Replacement by Replacement: A Minibinder on a DUF5606 Domain-Containing Protein

The target is a DUF5606 domain-containing protein from Bacteroidota.

Target sequence: MDLSKILSIAGKPGLYKLAGEAKNNLVVESLTDGKRMPAFAHERISSLQEISIYTTGEDLPLHDALKMVYEMTGGQPVENPKKMSSARLKELFKQAIPDYDEDSVYVSDMKKVFTWYNLLLEKGMLDFSEEEEKEKTEGKEAEKPATEEEKAADDNQ

Starting binder sequence: GSYSRKYDYIMFVNFRPKRKRKDKNKPQEYEVRGTVFIKLADGDFEVRRYSVDYVGEPNDKEARELLERKVRSQ

Here is the predicted structure of the unmutated complex.
Amino acid sequence: MDLSKILSIAGKPGLYKLAGEAKNNLVVESLTDGKRMPAFAHERISSLQEISIYTTGEDLPLHDALKMVYEMTGGQPVENPKKMSSARLKELFKQAIPDYDEDSVYVSDMKKVFTWYNLLLEKGMLDFSEEEEKEKTEGKEAEKPATEEEKAADDNQ
Amino acid sequence: GSYSRKYDYIMFVNFRPKRKRKDKNKPQEYEVRGTVFIKLADGDFEVRRYSVDYVGEPNDKEARELLERKVRSQ
Repeated sequence: MDLSKILSIAGKPGLYKLAGEAKNNLVVESLTDGKRMPAFAHERISSLQEISIYTTGEDLPLHDALKMVYEMTGGQPVENPKKMSSARLKELFKQAIPDYDEDSVYVSDMKKVFTWYNLLLEKGMLDFSEEEEKEKTEGKEAEKPATEEEKAADDNQ
Repeated sequence: GSYSRKYDYIMFVNFRPKRKRKDKNKPQEYEVRGTVFIKLADGDFEVRRYSVDYVGEPNDKEARELLERKVRSQ
């Protein structure tokens, strides 16, 4: 699974994959309905590879956070995260990521992580077997983004 | 108004608030991130990221100028 080309666009629901480039914009494709559209420089767009979760230790890349959610659920969807109470969201998030930074991770972040998990799971895009091969090549990785992407402030608002 | 087009790339700008501010009398600090997608010859994409520290009210024009200075310095 290559999160570098999976995009979140502020103000738009769902996730998009990078499909191409035109002269003045990217071309993205909705994971929800497969429709392609332009994405312009004035939009708030983040790659999921650049997103991390704050913890009491090192920041946790989103890929690893999704793996921890997958392990908590046994590969099942999280039931209706958008309607879940704040208390229940915090409880499940704590189960998945016990050391998340409770002062820095908001309920809206938790909803996004679970909603993204469900969408990627539904599309069959969660594949953690490549982490073993990524580990073998990590010393050569020069394009891995910094781990300190804040996804909650702008990405889904 | 985007100024990034003179370097033949498209940069996306995001403001990331630094960790929870305990003193509300101080201006909010951000890590401002610029993300550039570069199409490779094989049809794949390279993703480059740039960041700068930023203090105060978010302003896209100012943030983009700071990020573009960072791009030019690297």

Every structure here is modelled, and every effect on binding is a computational judgement drawn from how a structure prediction model rated the interface; nothing was measured.

Trial 1. The starting design was the first current lead, and M11Y+F12G was applied to it. Both positions lie on the binder's first strand. Met11 only grazed the target's Ala41, while Phe12 packed against target residues Leu26, Phe40, Ala41 and Ile45. If M11Y+F12G was made, the binder was predicted to bind the target worse, so the starting design stayed in the lead. The variant's contacts could not be modelled reliably. Glycine has no side chain to fill the space Phe12 occupied, which may have hurt, but the trial cannot separate the two replacements.

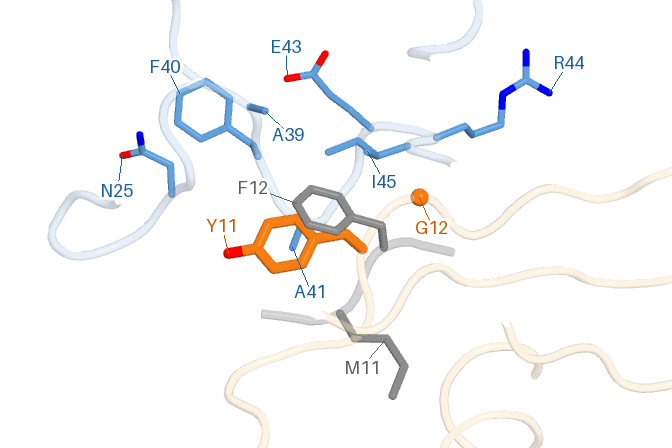
Close-up of M11Y+F12G near target residues Phe40, Ala41 and Ile45, with the old side chains gray, the new ones orange and the target's residues blue. Each close-up shows one of several predicted models, with close polar atoms joined by dashes; a bond that most other predictions lack is treated as absent in the text.

Trial 2. R16S changed another first-strand position. Arg16 hydrogen-bonded to the target's Tyr54 and packed against it. When you put R16S into the binder, predicted affinity for the target held at about the same level, and the current lead was kept, Arg16 included. Ser16 made no lasting contact with the target. The modelled pose shifted, however: the binder's Lys39 now packed on Glu21, and its Arg49 formed a salt bridge with Glu50. These gains may have offset what the short serine gave up.

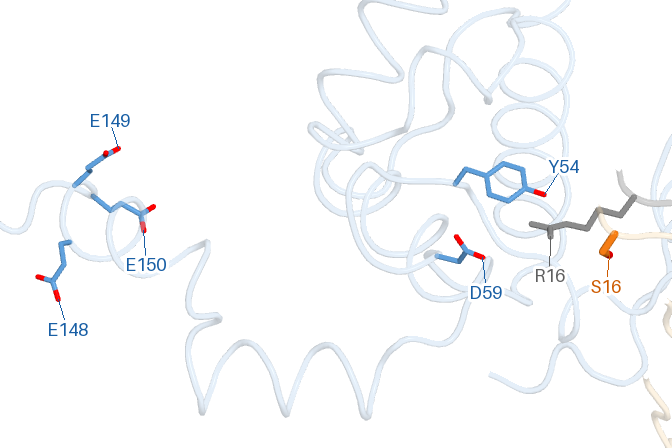
Close-up of R16S near target residues Tyr54 and Asp59.

Trial 3. M11R+R64L joined a first-strand replacement to one on the binder's helix. Met11 again had little more than a brush with the target's Ala41, whereas the side chain of Arg64 hydrogen-bonded to that residue's backbone. Binding-wise, the M11R+R64L variant was predicted to be impaired, and the current lead did not change. No trustworthy arrangement of the new side chains emerged. Leucine cannot hydrogen-bond through its side chain, so losing Arg64's bond is a plausible contributor, though M11R may have mattered too.

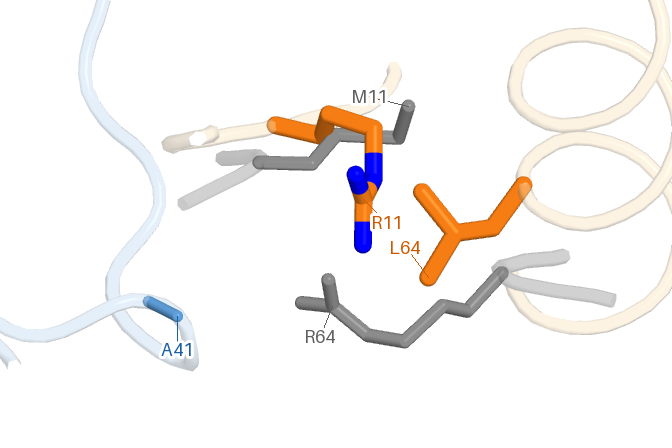
Close-up of M11R+R64L near the target's Ala41.

Trial 4. M11F+E31R paired the same first-strand position with one on the second strand. Met11 had its slight contact with the target's Ala41, and Glu31 had no lasting contact at all. The M11F+E31R variant was set against the current lead, and its predicted binding was found to be inferior, so it was dropped. The model gave no dependable view of either new side chain. With so little contact at stake beforehand, the interface does not explain the loss.

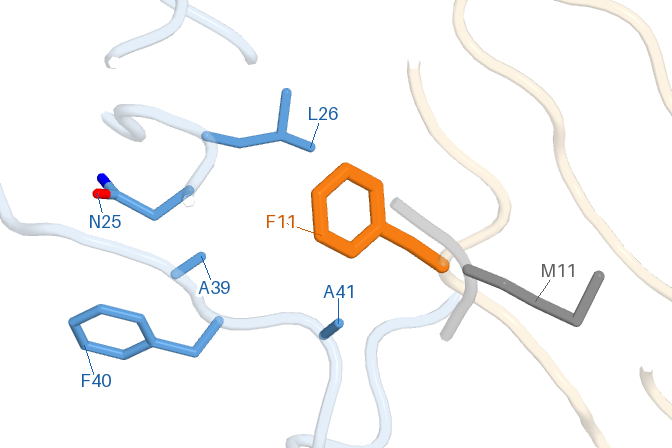
Close-up of M11F near target residues Leu26, Phe40 and Ala41.

Trial 5. I10Y was made alone, on the first strand. Ile10 packed on the target's Asn24, Asn25 and Ala41. With I10Y in place, the target was predicted to be engaged better than by the current lead, and the variant became the new lead. Tyr10 hydrogen-bonded to Glu21 and packed on Glu21, Asn24, Asn25 and Leu26. As the pose shifted, the binder's Lys39 packed on Glu21 and formed a salt bridge with it, while Phe45 exchanged contact with Gly20 for Leu26. Tyrosine probably suits this mixed surface because it offers both an aromatic ring and a polar hydroxyl, which isoleucine lacks.

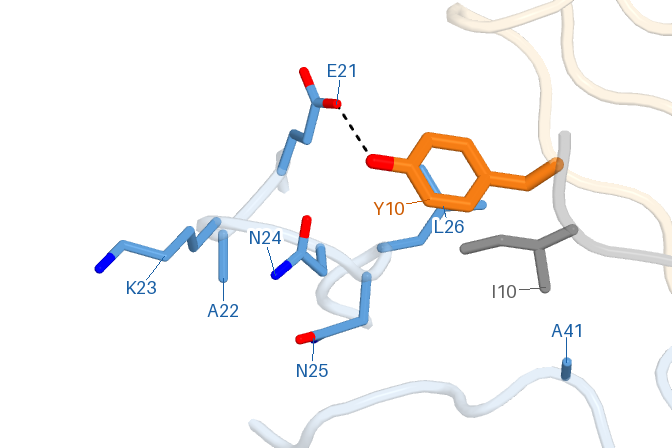
Close-up of I10Y near target residues Glu21, Asn24, Asn25 and Leu26.

Trial 6. N14L+F45Y was built on the Tyr10 lead. Asn14, on the first strand, packed on the target's Arg44 and hydrogen-bonded to Ser46 and to the backbone of Ile45. Phe45, on the third strand, packed on Leu18, Glu21 and Leu26, and its own backbone hydrogen-bonded to Lys5. With N14L+F45Y in place, the binder appeared, by prediction, to underperform the current lead by a wide margin; the lead stood. The variant's interface was too uncertain to describe. Leucine cannot replace the hydrogen bonds of Asn14's side chain, a likely part of the cost, but the share due to F45Y is unknown.

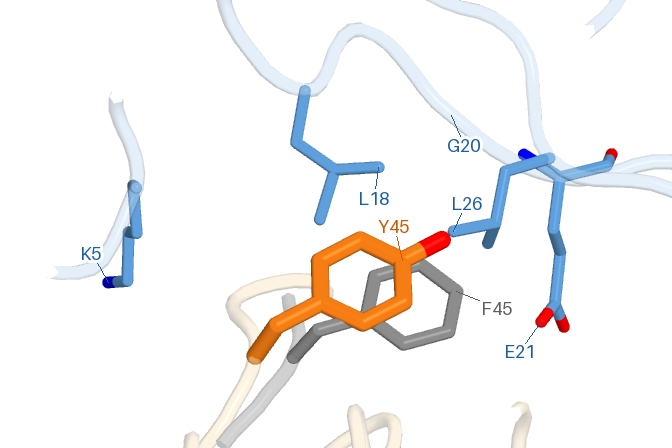
Close-up of F45Y near target residues Lys5, Leu18, Glu21 and Leu26.

Trial 7. Y10M+R16N+E31Q changed two first-strand positions and one on the second strand. Tyr10 had its hydrogen bond to Glu21 and its packing on Glu21, Asn24, Asn25 and Leu26. Arg16 hydrogen-bonded to the target's Tyr54 and packed on Tyr54 and Glu148, while Glu31 touched nothing steadily. If Y10M+R16N+E31Q was made, the binder was predicted to bind the target far worse, and the current lead remained. The new contacts could not be placed with confidence. Methionine has no hydroxyl to offer Glu21, which may account for some of the drop, but the three replacements were not separated.

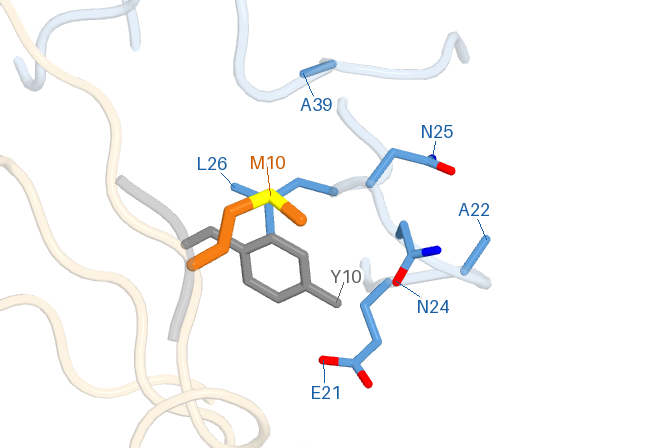
Close-up of Y10M near target residues Glu21, Asn25 and Leu26.

Trial 8. D60Y was a single replacement on the helix, where Asp60 formed a salt bridge with the target's Arg44. When you put D60Y into the binder, predicted affinity for the target fell sharply, so Asp60 was retained. Tyr60 still packed on Arg44. The shifted pose gave Arg16 a salt bridge with Asp59, Pro17 a backbone hydrogen bond to Tyr54 and Phe45 contact with Gly20, but Phe12 left Ala39 and Asn14 left Arg44. The likely reason is charge: neutral tyrosine can lie against Arg44 but cannot pair with its positive charge as aspartate does.

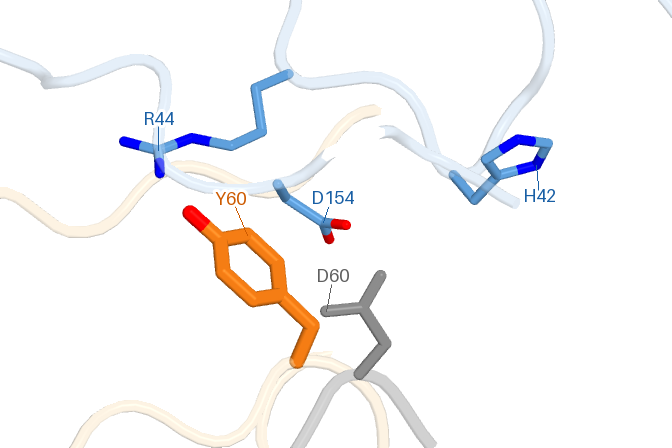
Close-up of D60Y near target residues His42 and Arg44.

Trial 9. E31R returned to the second strand, this time alone. Glu31 had no lasting contact with the target. Binding-wise, the E31R variant was predicted to be impaired, and the current lead carried on unchanged. Arg31 found no steady partner either. Elsewhere, the shifted pose cost Arg16 both its hydrogen bond to Tyr54 and its packing there. That alone is a weak explanation, since R16S removed the same contacts from the starting design at little predicted cost.

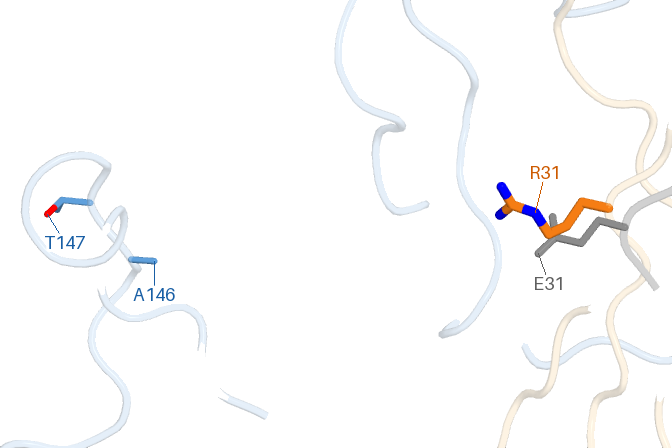
Close-up of E31R near target residues Ala146 and Thr147.

Trial 10. N14W+R16W+F45M replaced two first-strand residues and one on the third strand. Asn14 packed on the target's Arg44 and hydrogen-bonded to Ser46 and the Ile45 backbone; Arg16 engaged Tyr54 and Glu148; Phe45 packed on Leu18, Glu21 and Leu26, with a backbone hydrogen bond to Lys5. The N14W+R16W+F45M variant was set against the current lead, and its predicted binding was found to be far inferior. It was not carried forward, and its contacts remained unresolved. Tryptophan is much bulkier than asparagine and may not fit where Asn14 sat, but no single replacement can be blamed.

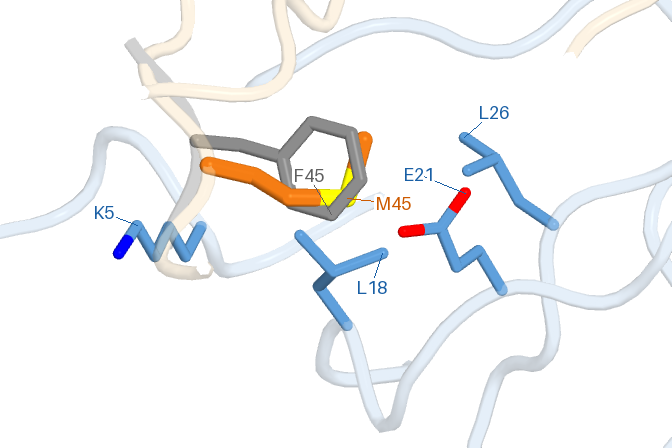
Close-up of F45M near target residues Lys5, Leu18, Glu21 and Leu26.

Trial 11. T35L+R49H altered the second and third strands. Thr35 hydrogen-bonded to the target's Glu50 and packed on it, and Arg49 packed on the same residue. With T35L+R49H in place, the target was predicted to be engaged better than by the current lead, and the pair was carried forward. Leu35 packed on Ile45, Ser46 and Ser47, while His49 hydrogen-bonded to Ser47 and stayed against Glu50. The pose also shifted, giving Arg16 a salt bridge with Asp59. Leucine's greasy side chain is a natural match for Ile45, which may have helped, though the pair was never split.

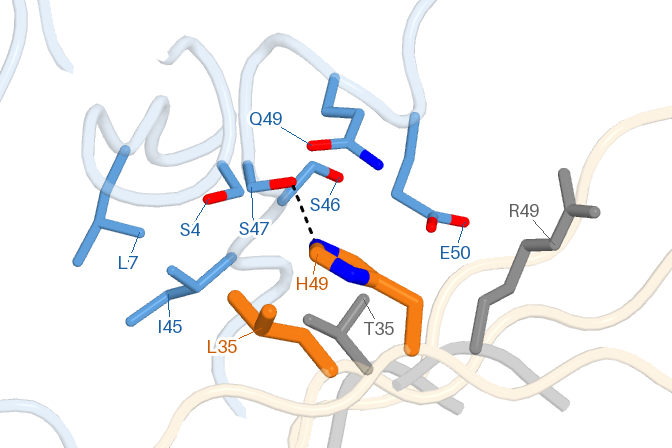
Close-up of T35L+R49H near target residues Ile45, Ser46, Ser47 and Glu50.

Trial 12. V13A+R33L touched the first and second strands. Val13 hydrogen-bonded through its backbone to the target's Arg44, and the side chain of Arg33 hydrogen-bonded to the backbone of Glu50. With V13A+R33L in place, the binder appeared, by prediction, to underperform the current lead, which was kept. Ala13 preserved the backbone bond, but Leu33 had only marginal contact with Glu50, and Arg16 lost its salt bridge with Asp59. Leucine's inability to hydrogen-bond through its side chain may explain part of the loss; a contribution from V13A cannot be excluded.

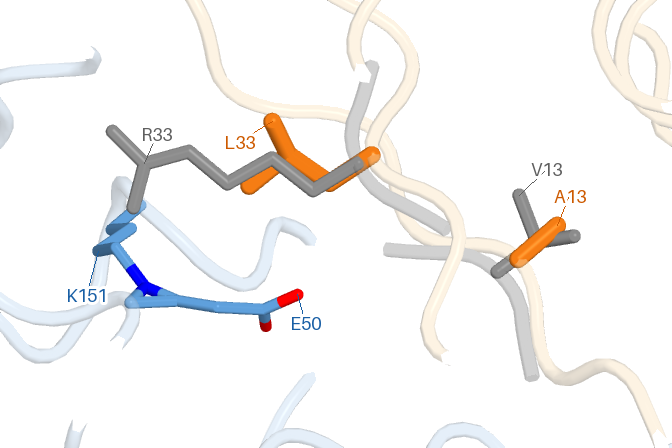
Close-up of V13A+R33L near the target's Glu50, with the old binder laid onto the new pose.

Trial 13. L35E+F37H placed polar side chains at neighboring second-strand sites. Leu35 packed on the target's Ile45, Ser46 and Ser47, and Phe37 on Leu7, Leu18 and Leu26. If L35E+F37H was made, the binder was predicted to bind the target far worse, and the current lead held its place. The model did not settle on a credible set of new contacts. Charged glutamate and polar histidine are poor substitutes for greasy side chains facing isoleucine and leucines, a probable reason for the pair's failure, though not one that divides the blame.

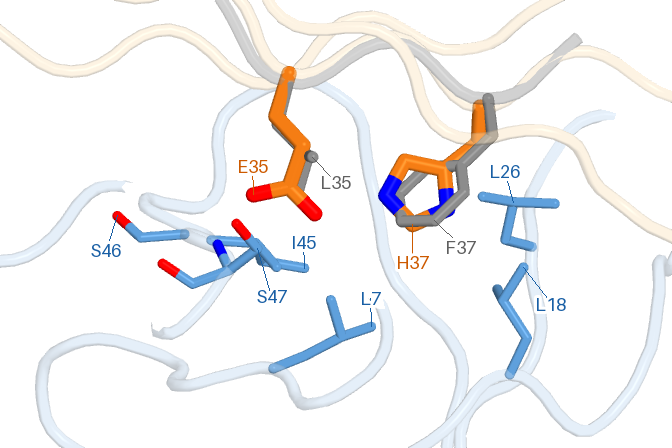
Close-up of L35E+F37H near target residues Leu7, Leu18, Leu26 and Ile45, with the variant laid onto the earlier design's pose.

Trial 14. F12Y+A41P+V47P spanned the first strand, a loop and the third strand. Phe12 packed on the target's Leu26, Ala39, Ala41 and Ile45. The binder's own Ala41 had no steady contact, and Val47 just reached the target's Ser4. When you put F12Y+A41P+V47P into the binder, predicted affinity for the target rose, and the variant took over as the current lead. Tyr12 kept Leu26, Ala39 and Ile45 and added a side-chain hydrogen bond to the backbone of Ala39. Pro47 packed on Ser4, Pro41 touched nothing steadily, and Lys39 no longer packed on Glu21. Tyrosine's added hydroxyl may have helped, but the three replacements were not tested apart.

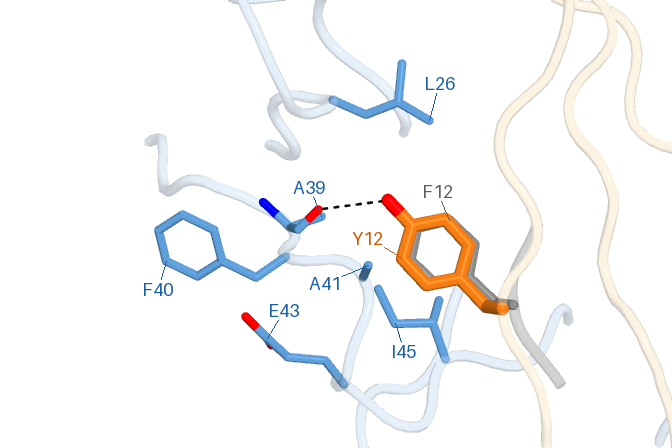
Close-up of F12Y near target residues Leu26, Ala39 and Ile45.

Trial 15. H49Y was a single replacement on the third strand. His49 packed on the target's Ser4, Gln49 and Glu50 and hydrogen-bonded to Ser47. Binding-wise, the H49Y variant was predicted to be impaired, so His49 stayed. Tyr49 kept the hydrogen bond to Ser47 and the packing on Gln49 and Glu50, and it also packed on Ser47, but it lost Ser4. The larger ring may fit less comfortably, yet contacts this similar do not settle the matter.

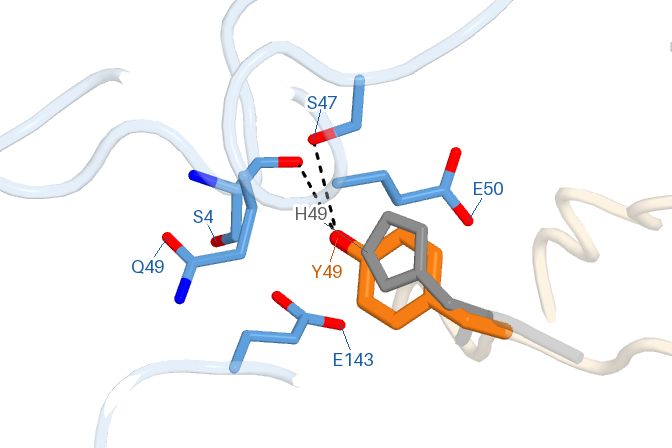
Close-up of H49Y near target residues Ser4, Ser47, Gln49 and Glu50.

Trial 16. Y10V revisited the first strand. Tyr10 hydrogen-bonded to the target's Glu21 and packed on Glu21, Asn25 and Leu26. The Y10V variant was set against the current lead, and its predicted binding was found to be inferior; Tyr10 was kept. Val10 packed on Leu26 alone. In the shifted pose, Lys39 packed on Glu21 again, while His49 lost Gln49. Valine is smaller and cannot hydrogen-bond through its side chain, which probably explains the loss.

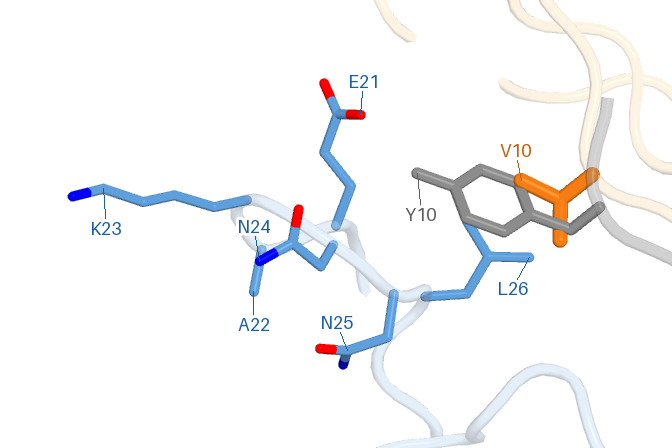
Close-up of Y10V near target residues Glu21, Asn25 and Leu26.

The overall best was therefore the lead from trial 14, combining I10Y, T35L+R49H and F12Y+A41P+V47P. It was predicted to bind far better than the starting design.

Final binder sequence: GSYSRKYDYYMYVNFRPKRKRKDKNKPQEYEVRGLVFIKLPDGDFEPRHYSVDYVGEPNDKEARELLERKVRSQ

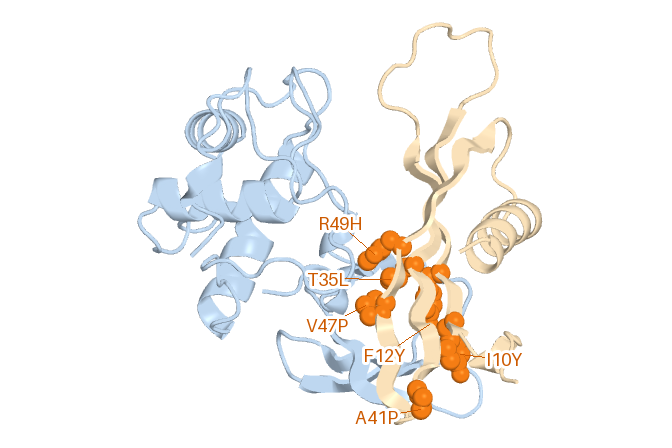
The whole final complex, with the target pale blue, the binder pale orange and the side chains that differ from the start shown as orange spheres.

What this target wants from a binder

The predictions favor a greasy center with polar and charged contacts around it. Phe37 and Phe45 cover the target's Leu18 and Leu26, and Leu35 covers Ile45. Polar replacements at 35 and 37 fared badly together, and Phe45 was changed only in losing combinations, so keeping all three is the cautious choice.

Position 10 gives the clearest lesson: tyrosine, which both packs and hydrogen-bonds to Glu21, was favored over isoleucine and valine in single replacements. Position 12 seems to want an aromatic residue. Tyrosine arrived there in a favored trio, and glycine in a losing pair.

Around Arg44, position 60 needs a negative charge, as D60Y showed on its own. Asn14 appears valuable for its hydrogen bonds to Ser46 and the Ile45 backbone, although both of its replacements came alongside changes to Phe45. Arg33 and Arg64 likewise look worth keeping for their side-chain bonds to the target's backbone, with the same doubt. Arg19, which pairs with Asp59 and Asp101, and Lys39, which pairs with Glu21, fit the target's acidic residues but were never tested.

At position 49, histidine was favored over tyrosine. Arg16 seems more forgiving, since serine was tolerated in the starting design. Pro47 packs on Ser4, but its own value, like that of Pro41, is unproven.

The main things to avoid are polar groups against the leucines, loss of the charge facing Arg44, and greasy side chains where a hydrogen bond is needed. Lack of contact is no license to change a residue, either: E31R was predicted to weaken binding although neither side chain held the target, and every replacement of Met11 sat in a losing pair.